# A nanobody against a HigA antitoxin

The target is a HigA family addiction module antitoxin from Comamonadaceae, possibly a single domain of the full protein. Its binding site spans two helical stretches and neighbouring loops, including one near the N-terminus.

Target sequence: MTALHTPPHPGEVLREYLPVDMSVTEVALRIGVSRQAFSKLLNGKAGVSAEMACRLASALQTRAEFWLSLQQAFDLWQVRQSGLPKVQRLAGLAKQ

Starting nanobody (VHH): EVQLVESGGGLVQAGGSLRLSCVASGIGANVDDMAWYRQPPGNERDWVATIGGRLTAYADSVKGRFTVSRDNAKNTLYLQMNSLEPEDTATYYCWDVVKNIWGQGTLVTVSS

Numbering runs sequentially along each chain, without an antibody scheme. All structures and binding outcomes here were computed rather than measured.

At the start, the binder's CDR2 lay against target Val13, Glu16 and Tyr17, and its CDR3 against target Glu65, Phe66, Ser69, Leu70 and Ala73. Binder Asp33 and Lys63 formed salt bridges with target Arg63 and Glu16, respectively. Each design added mutations to the reference, meaning the best binder up to that point.

## CDR2 beside target Tyr17

The first design carried I51V/G52L. Binder Ile51 had only grazed target Tyr17 and Phe66, while the Gly52 backbone hydrogen-bonded to Tyr17. The pair was predicted to diminish binding sharply, and no reliable complex emerged. Leucine may have overfilled the space beside the glycine, although the mutations were not separated.

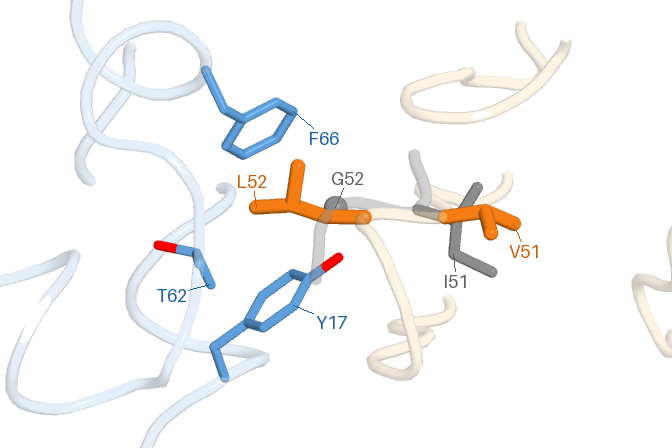
I51V/G52L near target Tyr17, Thr62 and Phe66, with old side chains gray, new ones orange and target residues blue. Each close-up shows one of several predicted models, with close polar atoms joined by dashes; only those that persist from model to model count as bonds in the text.

T56L replaced a binder threonine that brushed target Glu16 and Tyr17. Predicted binding was essentially unchanged, so the reference stayed. Leucine touched the same residues just as lightly, consistent with a peripheral position.

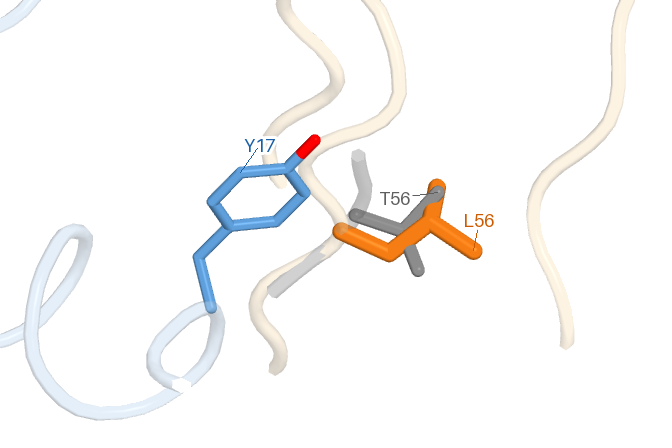
T56L beside target Tyr17.

G52R altered only the binder glycine whose backbone bonded to target Tyr17. This was predicted to diminish binding severely, leaving no dependable pose. A long, charged side chain probably could not fit where there had been none.

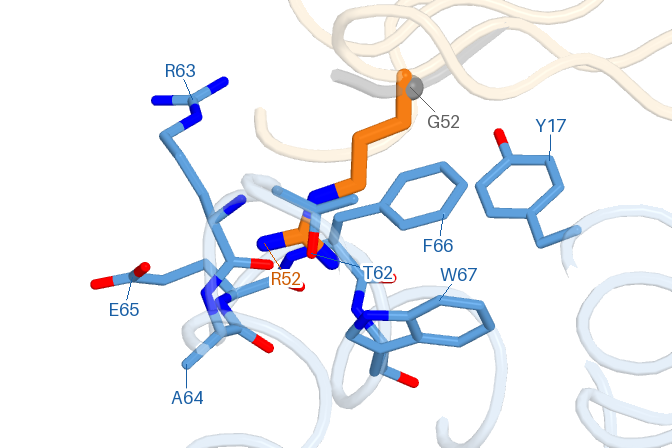
G52R laid onto the earlier design's pose, near target Tyr17 and Thr62 through Trp67.

In T50I/G52S/Y58M, the binder residues replaced were Thr50, resting on target Phe66, Gly52, bonded to Tyr17, and Tyr58, skimming Glu16. The combination was predicted to boost binding and became the reference. Ile50 stayed on Phe66, and Ser52 kept the backbone bond while adding contact with Phe66. Met58 made no lasting contact, and binder Trp47 left target Val13. Serine may have filled a small gap, but no single mutation could be credited.

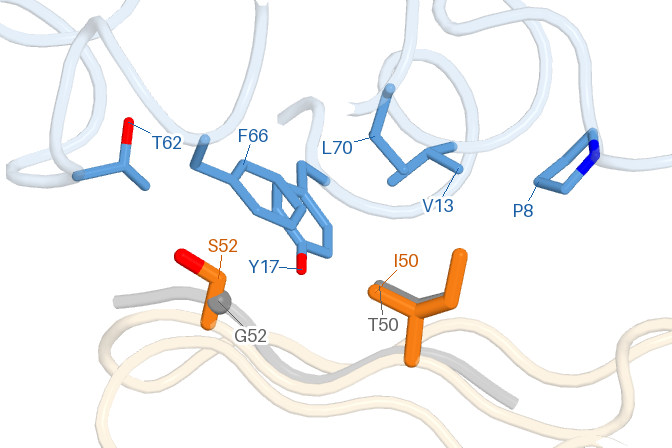
T50I/G52S among target Pro8, Val13, Tyr17, Phe66 and Leu70.

## CDR2 and CDR3 around target Phe66

I50P/V97F changed two binder residues that lay on target Phe66; Val97 also contacted Leu70 and Ser69, bonding to the latter through its backbone. A steep loss of binding was predicted, with no credible pose. Proline could have distorted the strand leading into CDR2, or phenylalanine could have crowded the target helix.

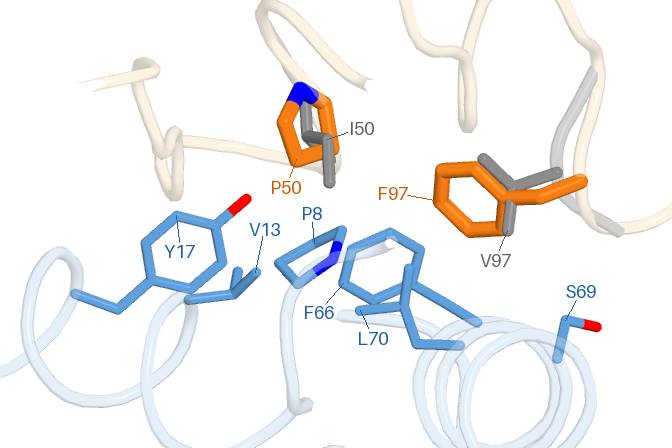
I50P/V97F laid onto the earlier design's pose, with target Val13, Tyr17, Phe66, Ser69 and Leu70.

S52L replaced the binder serine that bonded to target Tyr17 and touched Phe66. On its own it was predicted to diminish binding greatly, and the complex could not be placed reliably. This supported the idea that leucine had been too large in the first design too.

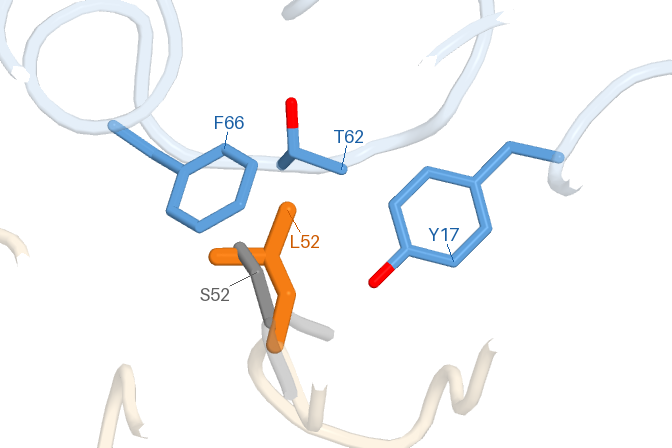
S52L near target Tyr17, Thr62 and Phe66.

V98W enlarged a CDR3 valine that sat against target Arg63, Glu65 and Phe66. Predicted binding fell heavily, and no trustworthy pose remained. The indole ring was probably too bulky for a spot that accommodated valine.

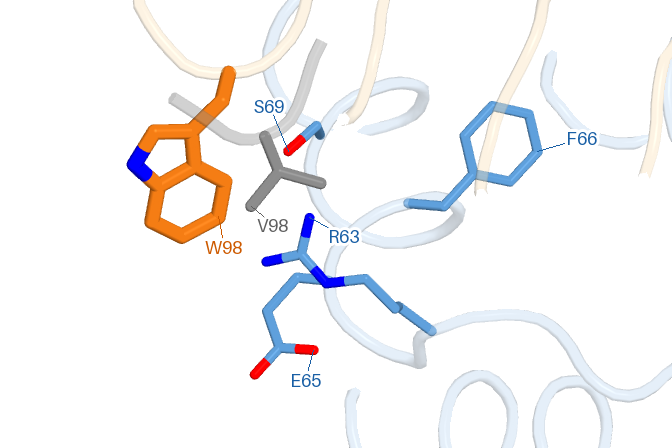
V98W beside target Arg63, Glu65, Phe66 and Ser69.

The next design was N30S/S52Y/G53F. Binder Asn30 and Gly53 had lightly touched target Arg63 and Gln61, respectively, while Ser52 engaged Tyr17 and Phe66. The set was predicted to diminish binding drastically and gave no convincing complex. Crowding at position 52 would fit the earlier designs, though the other mutations may have contributed.

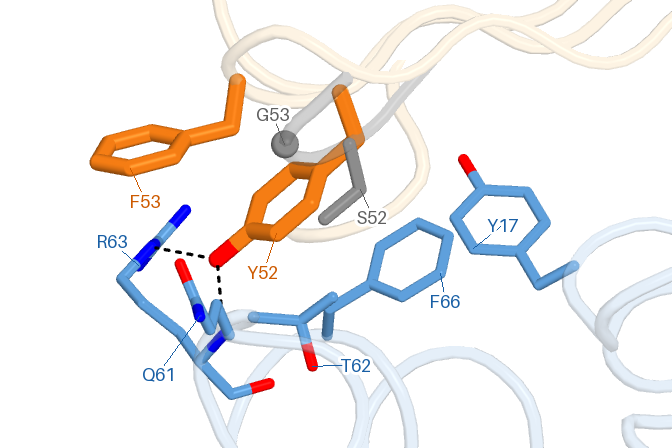
S52Y/G53F near target Tyr17, Gln61, Arg63 and Phe66.

## The CDR2 loop and its neighbours

T56L was tried on the current reference, where binder Thr56 still grazed target Glu16 and Tyr17. Here it was predicted to boost binding, and it was carried forward. Leu56 remained marginal, but binder Ile50 gained contact with target Val13 and a backbone hydrogen bond to Tyr17, while binder Leu55 lost its own bond to Tyr17. The benefit may have come indirectly from the loop settling differently, which could explain why it depended on the surrounding sequence.

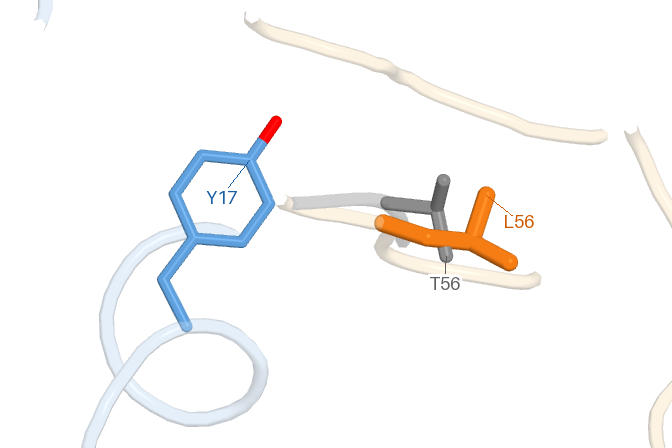
T56L next to target Tyr17.

S52W replaced a binder serine that now both packed against and bonded to target Tyr17, besides touching Phe66. The prediction was for far weaker binding, without a reliable pose. Tryptophan presumably could not fit beside the two target rings.

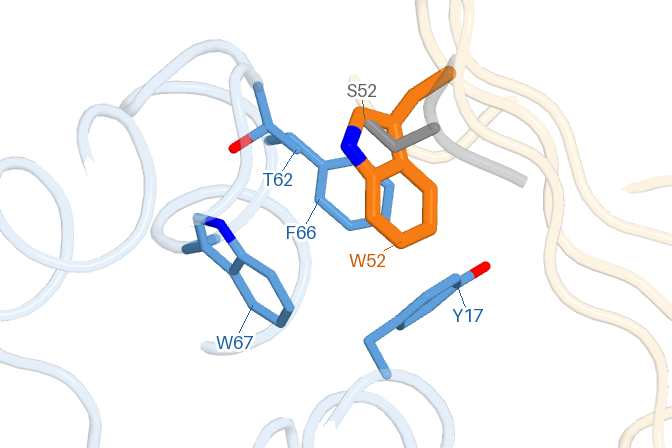
S52W among target Tyr17, Thr62, Phe66 and Trp67.

S52H/L55M/V97P changed that same serine, binder Leu55 on target Tyr17, and binder Val97 on target Phe66, Ser69 and Leu70. Together they were predicted to diminish binding markedly. His52 gave up Tyr17 for target Thr62 and Arg63 while keeping Phe66, and Met55 gained a backbone bond to Tyr17. Pro97, which lacks a backbone NH, lost the Ser69 bond and retained only Phe66, and binder Val98 lost its contacts. Loosening of CDR3 plausibly added to the cost of enlarging position 52.

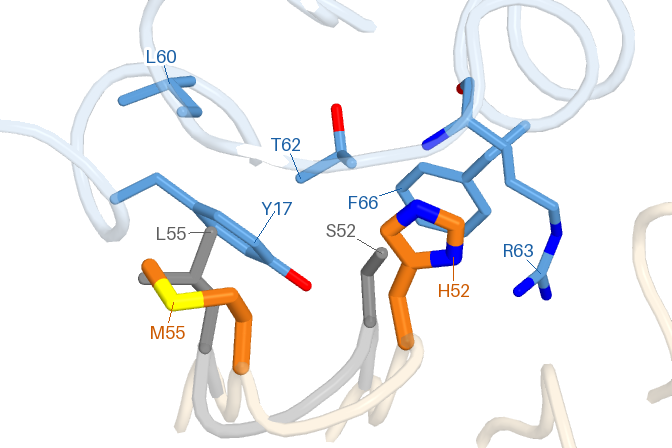
S52H/L55M near target Tyr17, Leu60, Thr62, Arg63 and Phe66.

In D33E/L55W, binder Asp33 had paired with target Arg63 and touched Phe66, and binder Leu55 had rested on Tyr17. Binding was predicted to stay about level, and the reference was kept. Glu33 preserved both contacts, while Trp55 added packing on target Leu60 and a hydrogen bond to its backbone. These gains may have been offset in CDR3, where Val97 lost its bond to target Ser69 and Val98 left target Arg63.

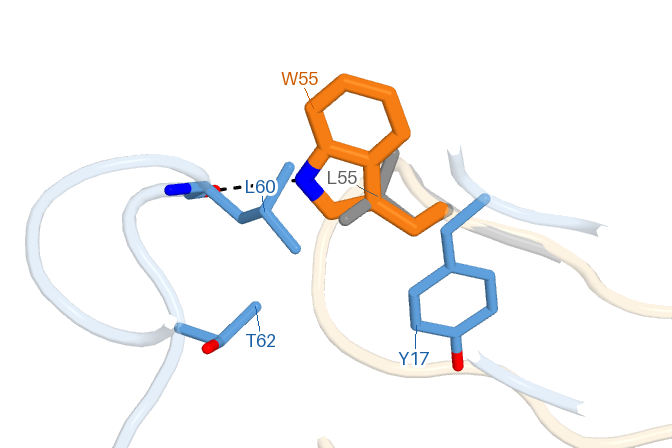
L55W beside target Tyr17, Leu60 and Thr62.

## Contacts along the two helical stretches

R54S/L56N/V98Q replaced binder Arg54, by now without steady contact, Leu56, at the edge of target Glu16 and Tyr17, and Val98, against target Arg63, Glu65 and Phe66. This design was predicted to diminish binding substantially. The pose shifted, Gln98 only skimmed target Arg63 and Ser69, and binder Ile50 and Ser52 lost their bonds to Tyr17. Losing compact nonpolar packing at position 98 was one possible cause among the three mutations.

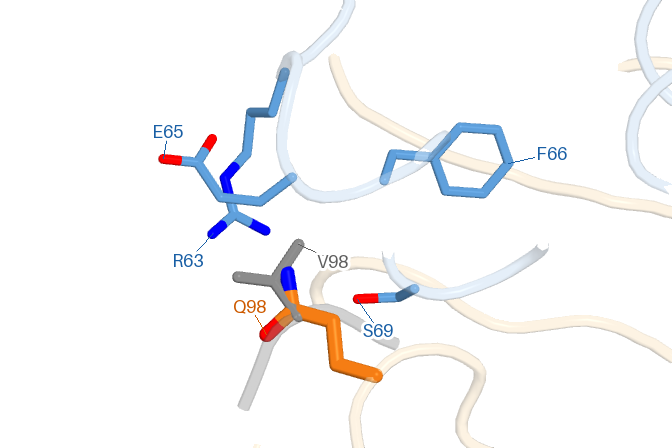
V98Q near target Arg63, Glu65, Phe66 and Ser69.

L56F/V97L enlarged binder Leu56, which brushed target Glu16 and Tyr17, and Val97, which contacted target Phe66, Ser69 and Leu70. Much weaker binding was predicted. Both new residues kept the old contacts, but binder Ile50 lost target Val13 and its Tyr17 bond, binder Leu55 regained a Tyr17 bond, and binder Val98 left target Phe66. These modest shifts did not clearly explain so large a drop.

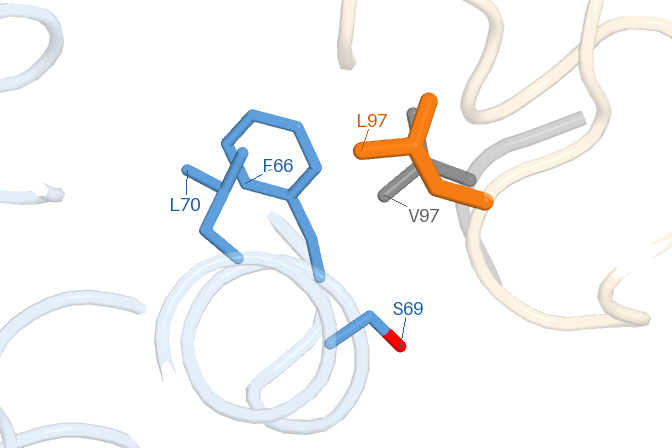
V97L against target Phe66, Ser69 and Leu70.

N30K/A57K placed lysines at binder Asn30, near target Arg63, and Ala57, nestled against target Val13, Glu16 and Tyr17. The pair was predicted to diminish binding strongly. Lys30 made no stable contact. Lys57 touched Glu16 and bonded to its backbone, but formed no salt bridge and lost Val13 and Tyr17. Binder Ile50 and Val97 also lost their hydrogen bonds, suggesting that alanine had allowed a closer approach.

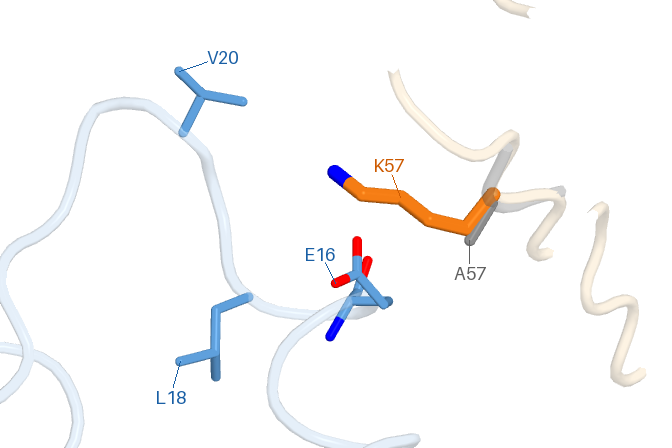
A57K near target Glu16, Leu18 and Val20, with the old binder laid onto the new pose.

D33E/I50S altered the binder aspartate on target Arg63 and Phe66, along with Ile50, which touched target Pro8, Val13, Phe66 and Leu70 and bonded to Tyr17. Predicted binding dropped sharply, with no dependable complex. Because D33E had been tolerated alongside L55W, serine was the likelier cause, probably leaving this hydrophobic patch underfilled.

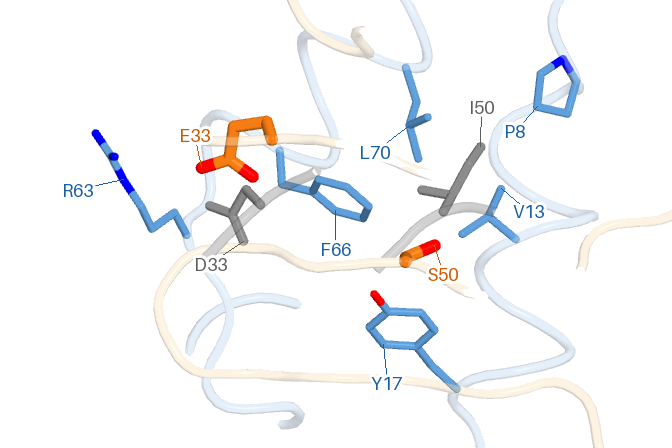
D33E/I50S with target Pro8, Val13, Tyr17, Arg63, Phe66 and Leu70.

S52Q lengthened the binder serine lying against target Tyr17 and Phe66. It was predicted to diminish binding by a wide margin. Gln52 kept those contacts and added target Thr62, but binder Val97 lost its bond to target Ser69. Even a flexible polar side chain seemed too large here, despite making more contacts.

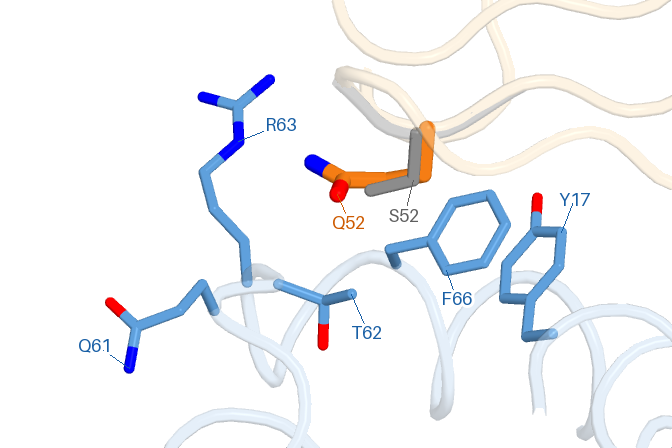
S52Q among target Tyr17, Gln61, Thr62, Arg63 and Phe66.

I50T/V98I restored the original threonine in place of binder Ile50, which spanned target Pro8, Val13, Tyr17, Phe66 and Leu70, and enlarged Val98 on target Arg63, Glu65 and Phe66. This was predicted to boost binding, making it the reference. Thr50 kept Val13, Phe66 and the Tyr17 bond, and Ile98 kept all of valine's partners. Binder Tyr37 reached target Pro7, and binder Leu55 recovered its Tyr17 bond. Trimming one branched residue while extending another may have improved the fit, though their effects were not separated.

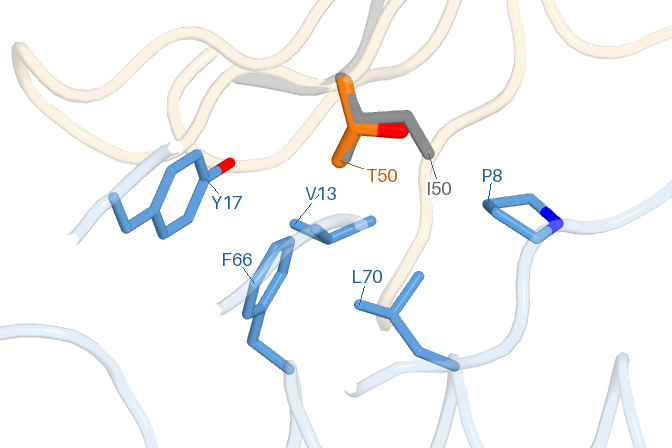
I50T near target Pro8, Val13, Tyr17, Phe66 and Leu70.

## The assembled interface

That design was the best overall. It differed from the start by G52S/T56L/Y58M/V98I and was predicted to bind far more strongly, with a confidently modelled interface.

Final nanobody: EVQLVESGGGLVQAGGSLRLSCVASGIGANVDDMAWYRQPPGNERDWVATISGRLLAMADSVKGRFTVSRDNAKNTLYLQMNSLEPEDTATYYCWDVIKNIWGQGTLVTVSS

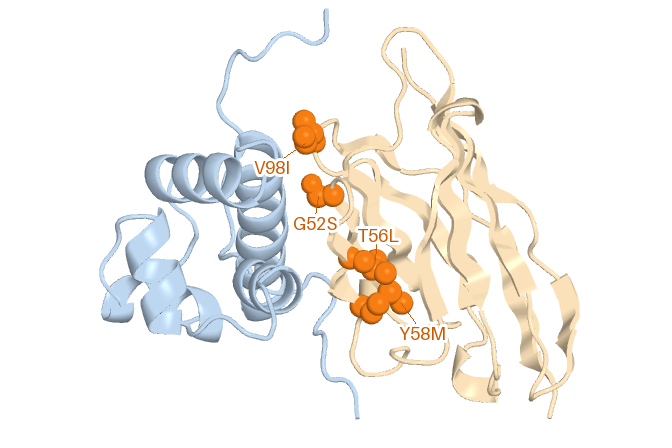
The final complex, with the target pale blue, the binder pale orange and side chains that differ from the start as orange spheres.

The predictions favored a close fit around target Tyr17 and Phe66. Tyr17 hydrogen-bonded to the binder backbone at positions 50, 52 and 55, while Phe66 was covered by binder Asp33, Thr50, Ser52, Val97 and Ile98. The framework extended the interface, with Tyr37 on target Pro7, Glu44 on target Leu4 and Thr6, and Trp47 on target Pro8, Glu12 and Val13. Binder Lys63 kept its salt bridge to target Glu16, whereas the one between binder Asp33 and target Arg63 was absent from the final model.

The clearest predicted preference was for serine or glycine at binder position 52, since every design with anything larger fared much worse. Compact, beta-branched residues were favored elsewhere: threonine or isoleucine at 50, valine at 97, and isoleucine or valine at 98, where tryptophan should be avoided. Leucine at 56 helped in one background, and position 55 had room for tryptophan without net gain. On weaker evidence from combined mutations, the predictions favored keeping alanine at 57 and avoiding serine or proline at 50, proline or larger residues at 97, and glutamine at 98.